# Substitutions in a minibinder against a Bacillus group-specific protein

The starting design is a 91-residue minibinder that rests two helices against a group-specific protein from Bacillus.

Target sequence, possibly one domain of the protein: MSLKRKSESLNDLKSVIMFFIKDVKTDLFITTKGKKLYRANAYECKSEGLLCQVGDIDGGKTVLVEYPDIKRIEDKIEGIVYYEINE

Starting design: SKSKEEQKEPQVDFLNFSKRTLNEYFSKIKNAKSEKDKKKLIDLLRKYMRRLVPENAKFMKFLKKTDDKDAKKLVKEVEALEKEAREVLKQ

All structures and binding effects described here come from computer prediction, not laboratory measurement.

Binder residues F14 and F17 in helix 1, and Y48, R51, L52 and E55 in helix 2, gather around target F20. Binder P10, F14 and F59 cover neighbouring target F19, while binder R20 and E24 add polar contacts. Each trial alters the baseline, meaning the best design so far.

## 1. F17Y+E24L

Does F17Y+E24L impair predicted binding? Yes, it does. Binder F17 lies against target D12, V16 and F20, and binder E24 hydrogen-bonds to target N86. Tyrosine adds a hydroxyl to the ring, and leucine's side chain cannot hydrogen-bond. Either could matter, but the variant's placement is uncertain.

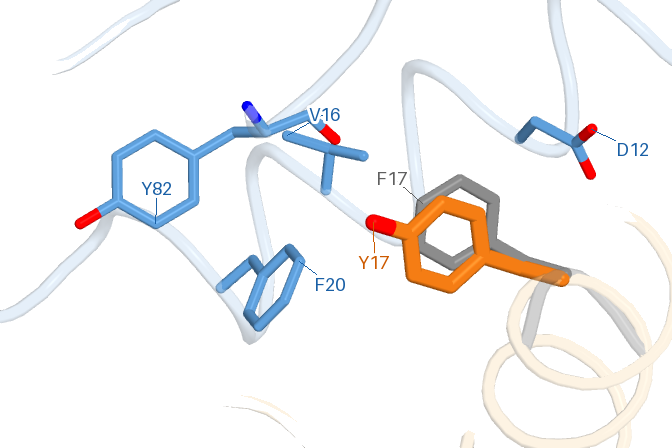
F17Y overlaid on the baseline pose near target D12, V16, F20 and Y82, with the old side chain gray, the new one orange and target residues blue. The close-ups each come from a single predicted structure, whose polar contacts are dashed; only those that persist from model to model count as bonds in the text.

## 2. F14T+K28N

Does the F14T+K28N variant outperform the baseline? No, it is predicted to underperform, with no reliable pose. Binder F14 spans target S15, F19 and F20, a surface that threonine is probably too small to cover. K28N also shortens a side chain that grazes target E84 and N86.

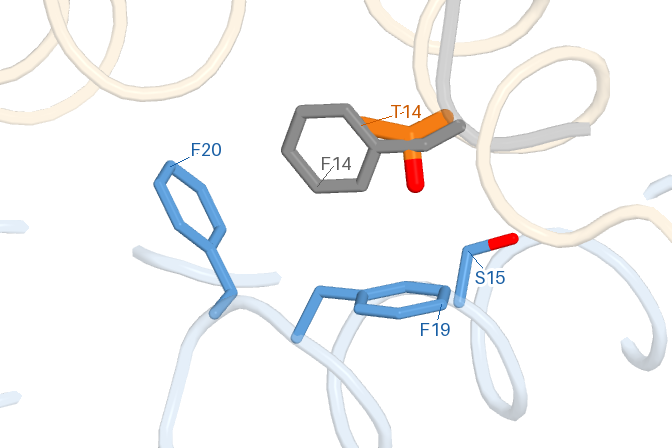
F14T overlaid on the baseline pose, with target S15, F19 and F20.

## 3. F17E+L52G

Is predicted binding preserved, improved or reduced following F17E+L52G? It is reduced. Both original side chains touch target F20. The new contacts are unclear, but putting a charge beside that ring and removing leucine's side chain plausibly erodes the nonpolar packing.

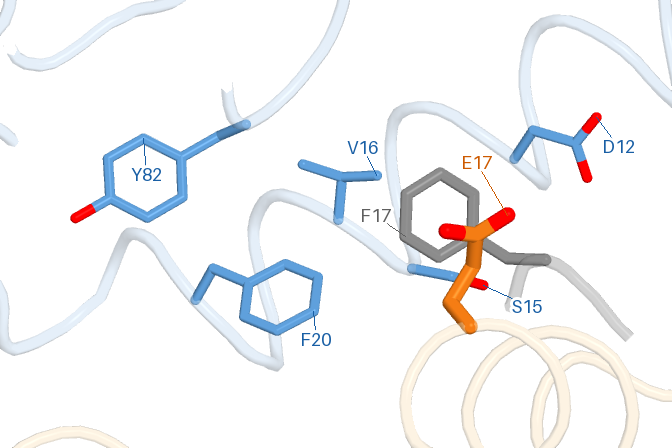
F17E with target D12, S15, V16, F20 and Y82.

## 4. E24I+S27T

Where does E24I+S27T land relative to the baseline? Below it in predicted binding, without a dependable placement. Isoleucine cannot keep binder E24's hydrogen bond to target N86, while binder S27 has no steady contact to lose. Both replacements branch near the backbone, which may also strain helix 1.

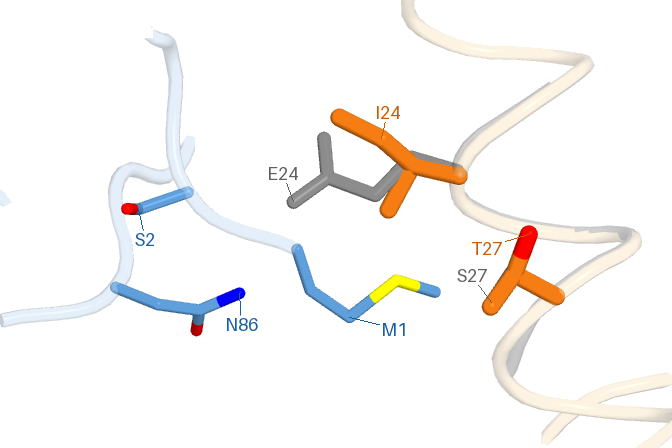
E24I+S27T overlaid on the baseline pose, with target M1, S2 and N86.

## 5. Y48L+R51S

Y48L+R51S: keep or toss? Toss; modelled binding worsens. Binder Y48 rests on target F20, while binder R51 hydrogen-bonds to that residue's backbone and lies against target F20, I80 and Y82. Serine probably cannot reach as far, and leucine offers no aromatic face, though the resulting pose is unresolved.

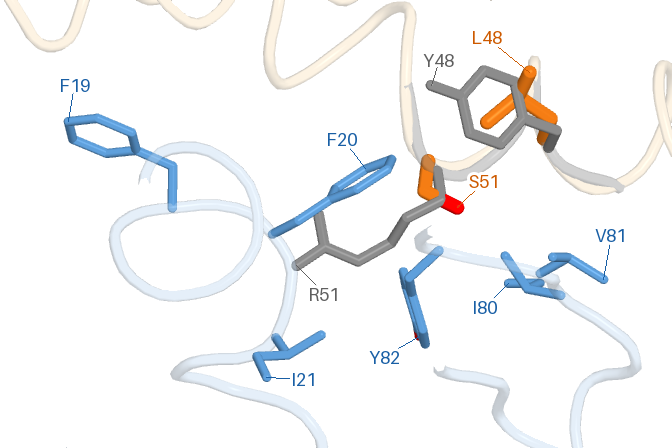
Y48L+R51S overlaid on the baseline pose, with target F19, F20, I21, I80, V81 and Y82.

## 6. K47I+Y48F

Does K47I+Y48F impair binding? Yes, the prediction is for weaker binding. In helix 2, binder K47 meets target G79 and binder Y48 meets target F20. The pair removes a flexible, charged side chain and a hydroxyl, and no trustworthy pose shows which loss matters.

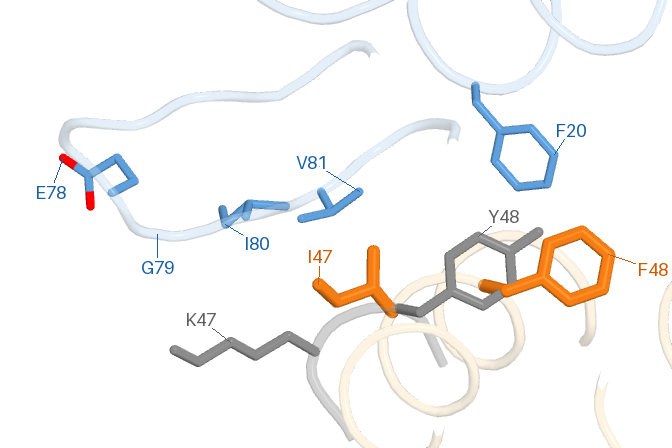
K47I+Y48F with target F20, E78, G79, I80 and V81.

## 7. P10D+Y48F

Does P10D+Y48F outperform the baseline in predicted binding? Yes, by a wide margin. Binder D10 keeps proline's contacts with target M18 and F19 and adds a salt bridge to target K14. Binder F48 stays against target F20, and binder K28 gains a hydrogen bond to target N86.

The new charge pair and a less polar ring may both help, but their effects are not separated. This variant becomes the baseline.

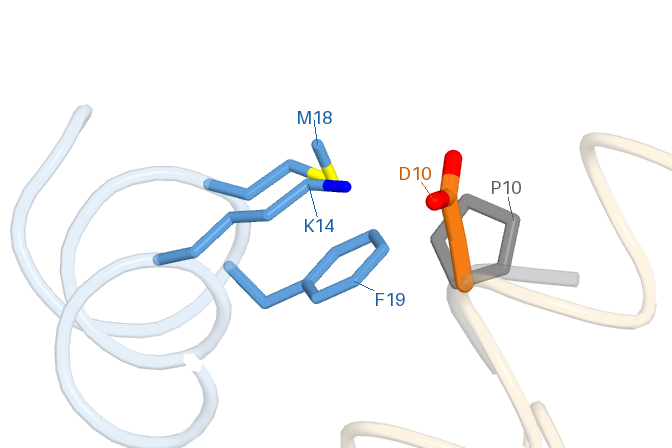
P10D with target K14, M18 and F19.

## 8. R20Q+K28R

Is modelled binding preserved, improved or reduced after R20Q+K28R? It is sharply reduced, and the pose becomes uncertain. Binder R20 touches target E8 and forms a salt bridge with target D12, which neutral glutamine cannot reproduce. Binder K28 pairs with target E84 and hydrogen-bonds to target N86; arginine keeps the charge but may fit differently.

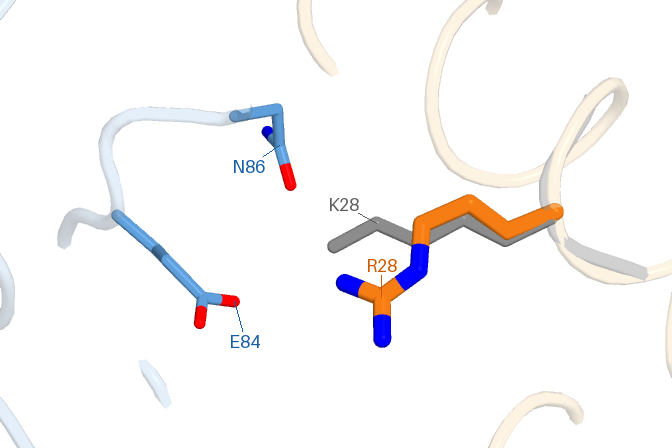
K28R overlaid on the baseline pose, with target E84 and N86.

## 9. F14L+F48Y

Where does F14L+F48Y land against the baseline? Far below it in predicted binding. Leucine replaces the ring covering target S15, F19 and F20, and tyrosine restores a hydroxyl near target F20. Poorer packing on this aromatic patch is plausible, but the variant cannot be placed reliably.

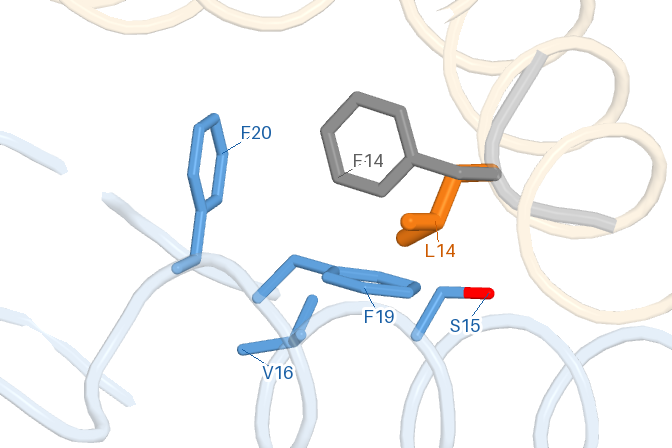
F14L overlaid on the baseline pose, with target S15, V16, F19 and F20.

## 10. L44M+F48W

L44M+F48W: keep or toss? Toss; computed binding is much worse. Binder L44 only brushes target G79 and V81, whereas methionine settles against target I80. Tryptophan keeps the contact with target F20 and reaches target I80 and Y82, while binder R51 gains a salt bridge to target E78.

Meanwhile, binder D10, F14 and F17 lose their packing against target F19, S15 and F20, respectively. Extra bulk on helix 2 may lever helix 1 out of position.

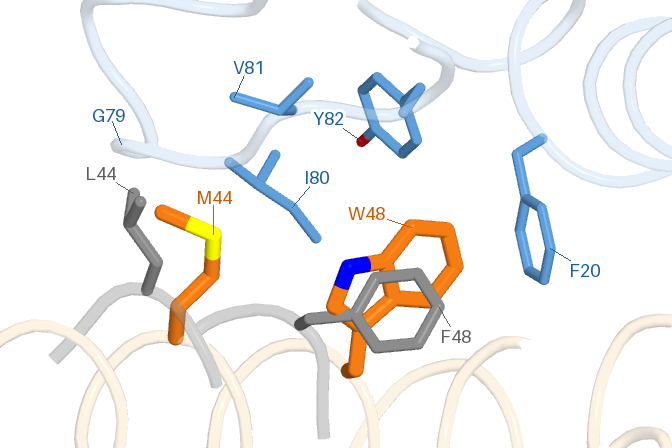
L44M+F48W with target F20, G79, I80, V81 and Y82.

## 11. K2A+E55L

Does K2A+E55L impair predicted binding? Yes, severely. Binder K2, in a loop, makes only glancing contact with target M18, and binder E55 lies against target F20. Leucine might seem suited to an aromatic neighbour, but no clear pose emerges, and these contacts do not explain the loss.

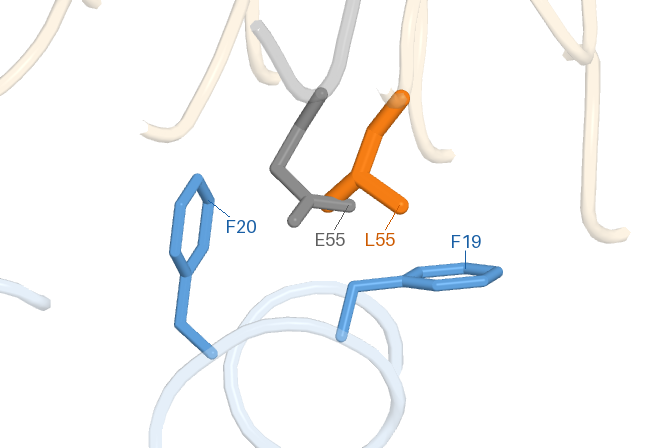
E55L with target F19 and F20.

## 12. F14K+R20K

Does F14K+R20K outperform the baseline? No, it is predicted to bind far less well, with its position unresolved. F14K trades a ring for a charge beside target F19 and F20, probably a poor match. R20K retains the charge facing target D12 but loses arginine's broad hydrogen-bonding tip.

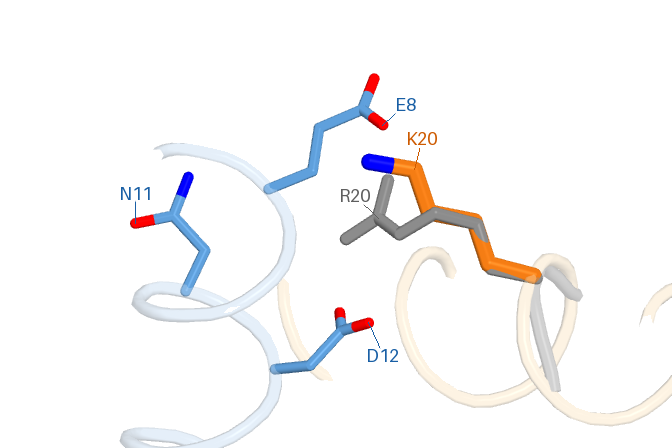
R20K overlaid on the baseline pose, with target E8, N11 and D12.

## 13. E24K+K28E

Is predicted binding preserved, improved or reduced following E24K+K28E? It is improved. Binder position 24 gives up its hydrogen bond to target N86 and takes over the salt bridge to target E84 from position 28, where glutamate makes no lasting target contact. Binder E55 also leaves target F20.

Lysine may reach target E84 more comfortably from one helical turn earlier. Both substitutions join the baseline.

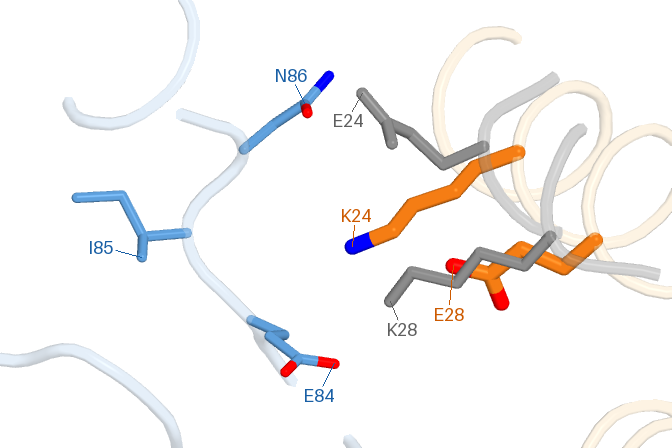
E24K+K28E with target E84, I85 and N86.

## 14. R20K+F48Y

Where does R20K+F48Y land relative to the baseline? Far below it in modelled binding. Binder R20 now bridges to target E8 and D12, whereas lysine holds only the latter. Binder Y48 still meets target F20, but binder K47 loses a hydrogen bond to the backbone of target E78. Lysine's shorter reach, the added hydroxyl or both may be responsible.

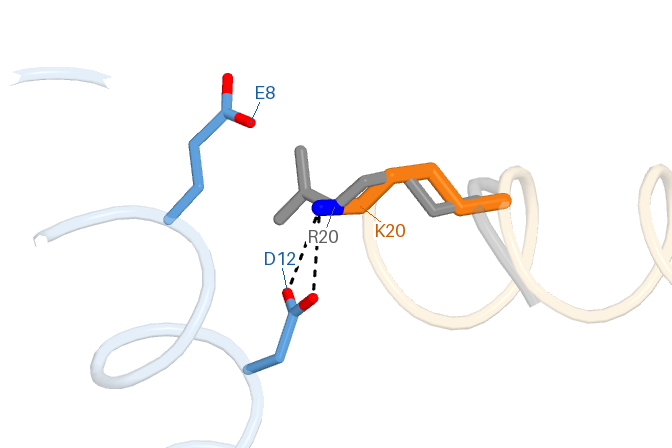
R20K with target E8 and D12.

## 15. L44F+R51I

L44F+R51I: keep or toss? Toss; predicted binding falls steeply, leaving no dependable pose. Isoleucine cannot supply binder R51's hydrogen bond to the backbone of target F20 and may fall short of target Y82. Phenylalanine could also crowd target G79 and V81, which binder L44 only skims.

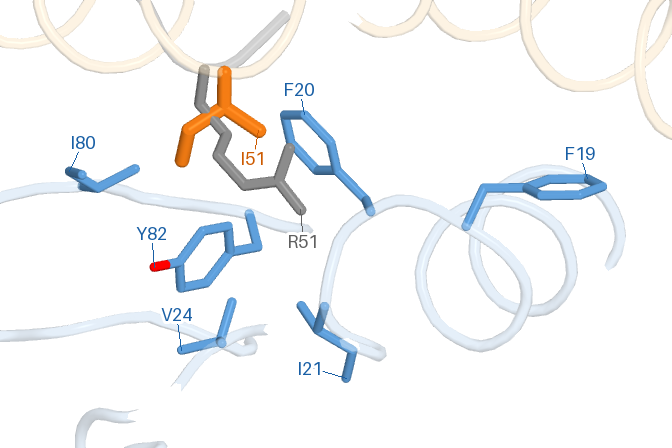
R51I overlaid on the baseline pose, with target F19, F20, I21, V24, I80 and Y82.

## 16. F17Y+F48M

Does F17Y+F48M impair computed binding? Yes, greatly. Binder Y17 retains the packing against target D12, V16 and F20 and adds a hydrogen bond to the backbone of target Y82. Binder M48 keeps target F20 and reaches target I80, while binder L44 settles on target G79.

However, binder E55 comes close to the like-charged target D23. That repulsion or the lost ring at binder position 48 may outweigh the gains, though the contacts give no clear answer.

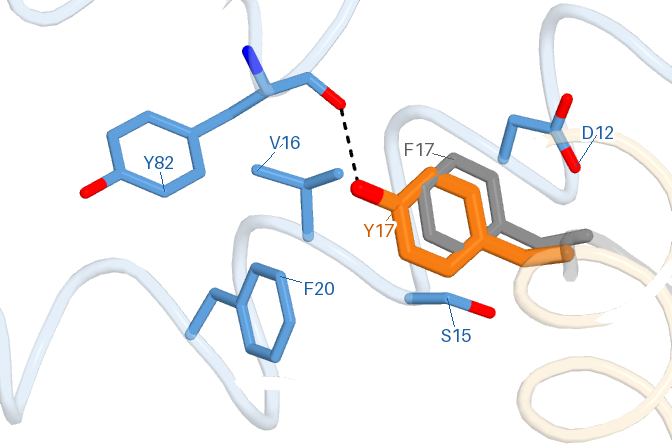
F17Y with target D12, S15, V16, F20 and Y82.

## 17. D10M+L52I

Does D10M+L52I outperform the baseline? No, its expected binding is much weaker. Methionine cannot form binder D10's salt bridge to target K14, and isoleucine reshapes a side chain that touches target F20. Either could contribute, as the new arrangement is uncertain.

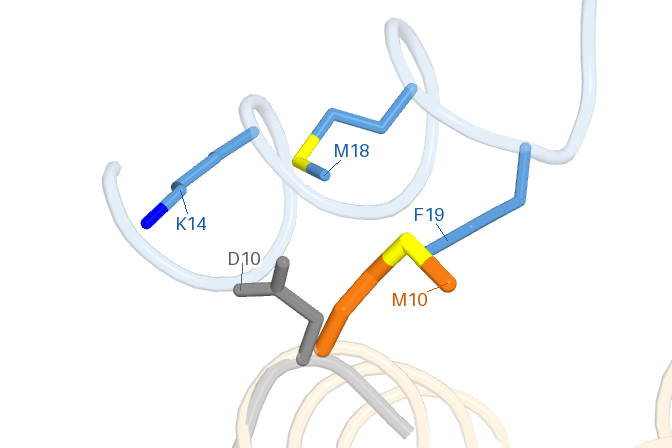
D10M overlaid on the baseline pose, with target K14, M18 and F19.

## 18. D13A+F59R

Is predicted binding preserved, improved or reduced after D13A+F59R? It is greatly reduced, with no well-defined pose. Binder D13 hardly reaches target S15, while binder F59 rests against target F19. Replacing that ring with a charged group plausibly hurts, although a role for D13A cannot be excluded.

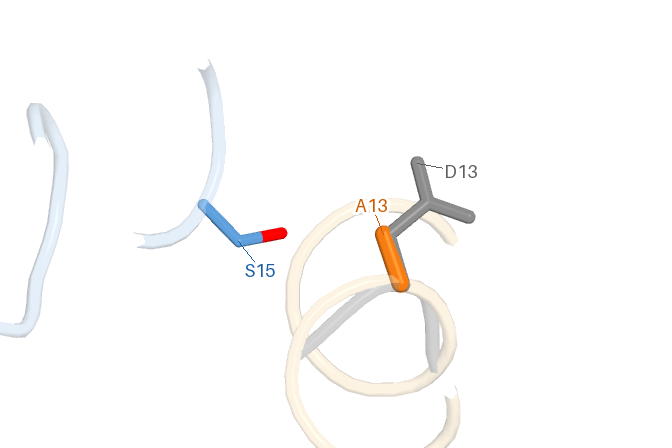
D13A with target S15.

## What this target wants from a binder

The best design comes from trial 13. It carries P10D+E24K+K28E+Y48F and is predicted to bind far better than the start, with a confidently modelled interface.

Final design: SKSKEEQKEDQVDFLNFSKRTLNKYFSEIKNAKSEKDKKKLIDLLRKFMRRLVPENAKFMKFLKKTDDKDAKKLVKEVEALEKEAREVLKQ

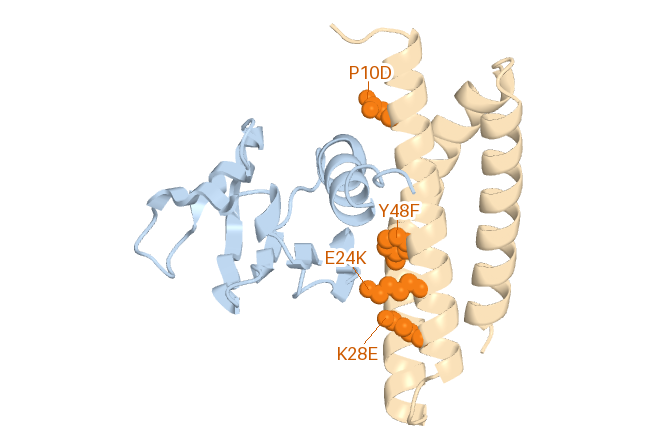
The final complex, with the target pale blue, the binder pale orange and side chains that differ from the start as orange spheres.

The predictions favor a nonpolar cluster around target F19 and F20, built from phenylalanines at binder positions 14, 17, 48 and 59 and leucine at 52. Around it they favor complementary charges: binder D10 facing target K14, binder R20 facing target E8 and D12, and binder K24, accompanied by E28, facing target E84. The long side chains of binder K47 and R51 supply hydrogen bonds to the target backbone at E78 and F20, respectively.

Because substitutions come in pairs, these individual preferences remain inferences. The predictions argue against shrinking or charging the cluster, adding bulk or hydroxyls to it, and replacing binder R20 or R51. Even a variant that gains contacts can be predicted to bind much less well, so check what shifts across the rest of the interface.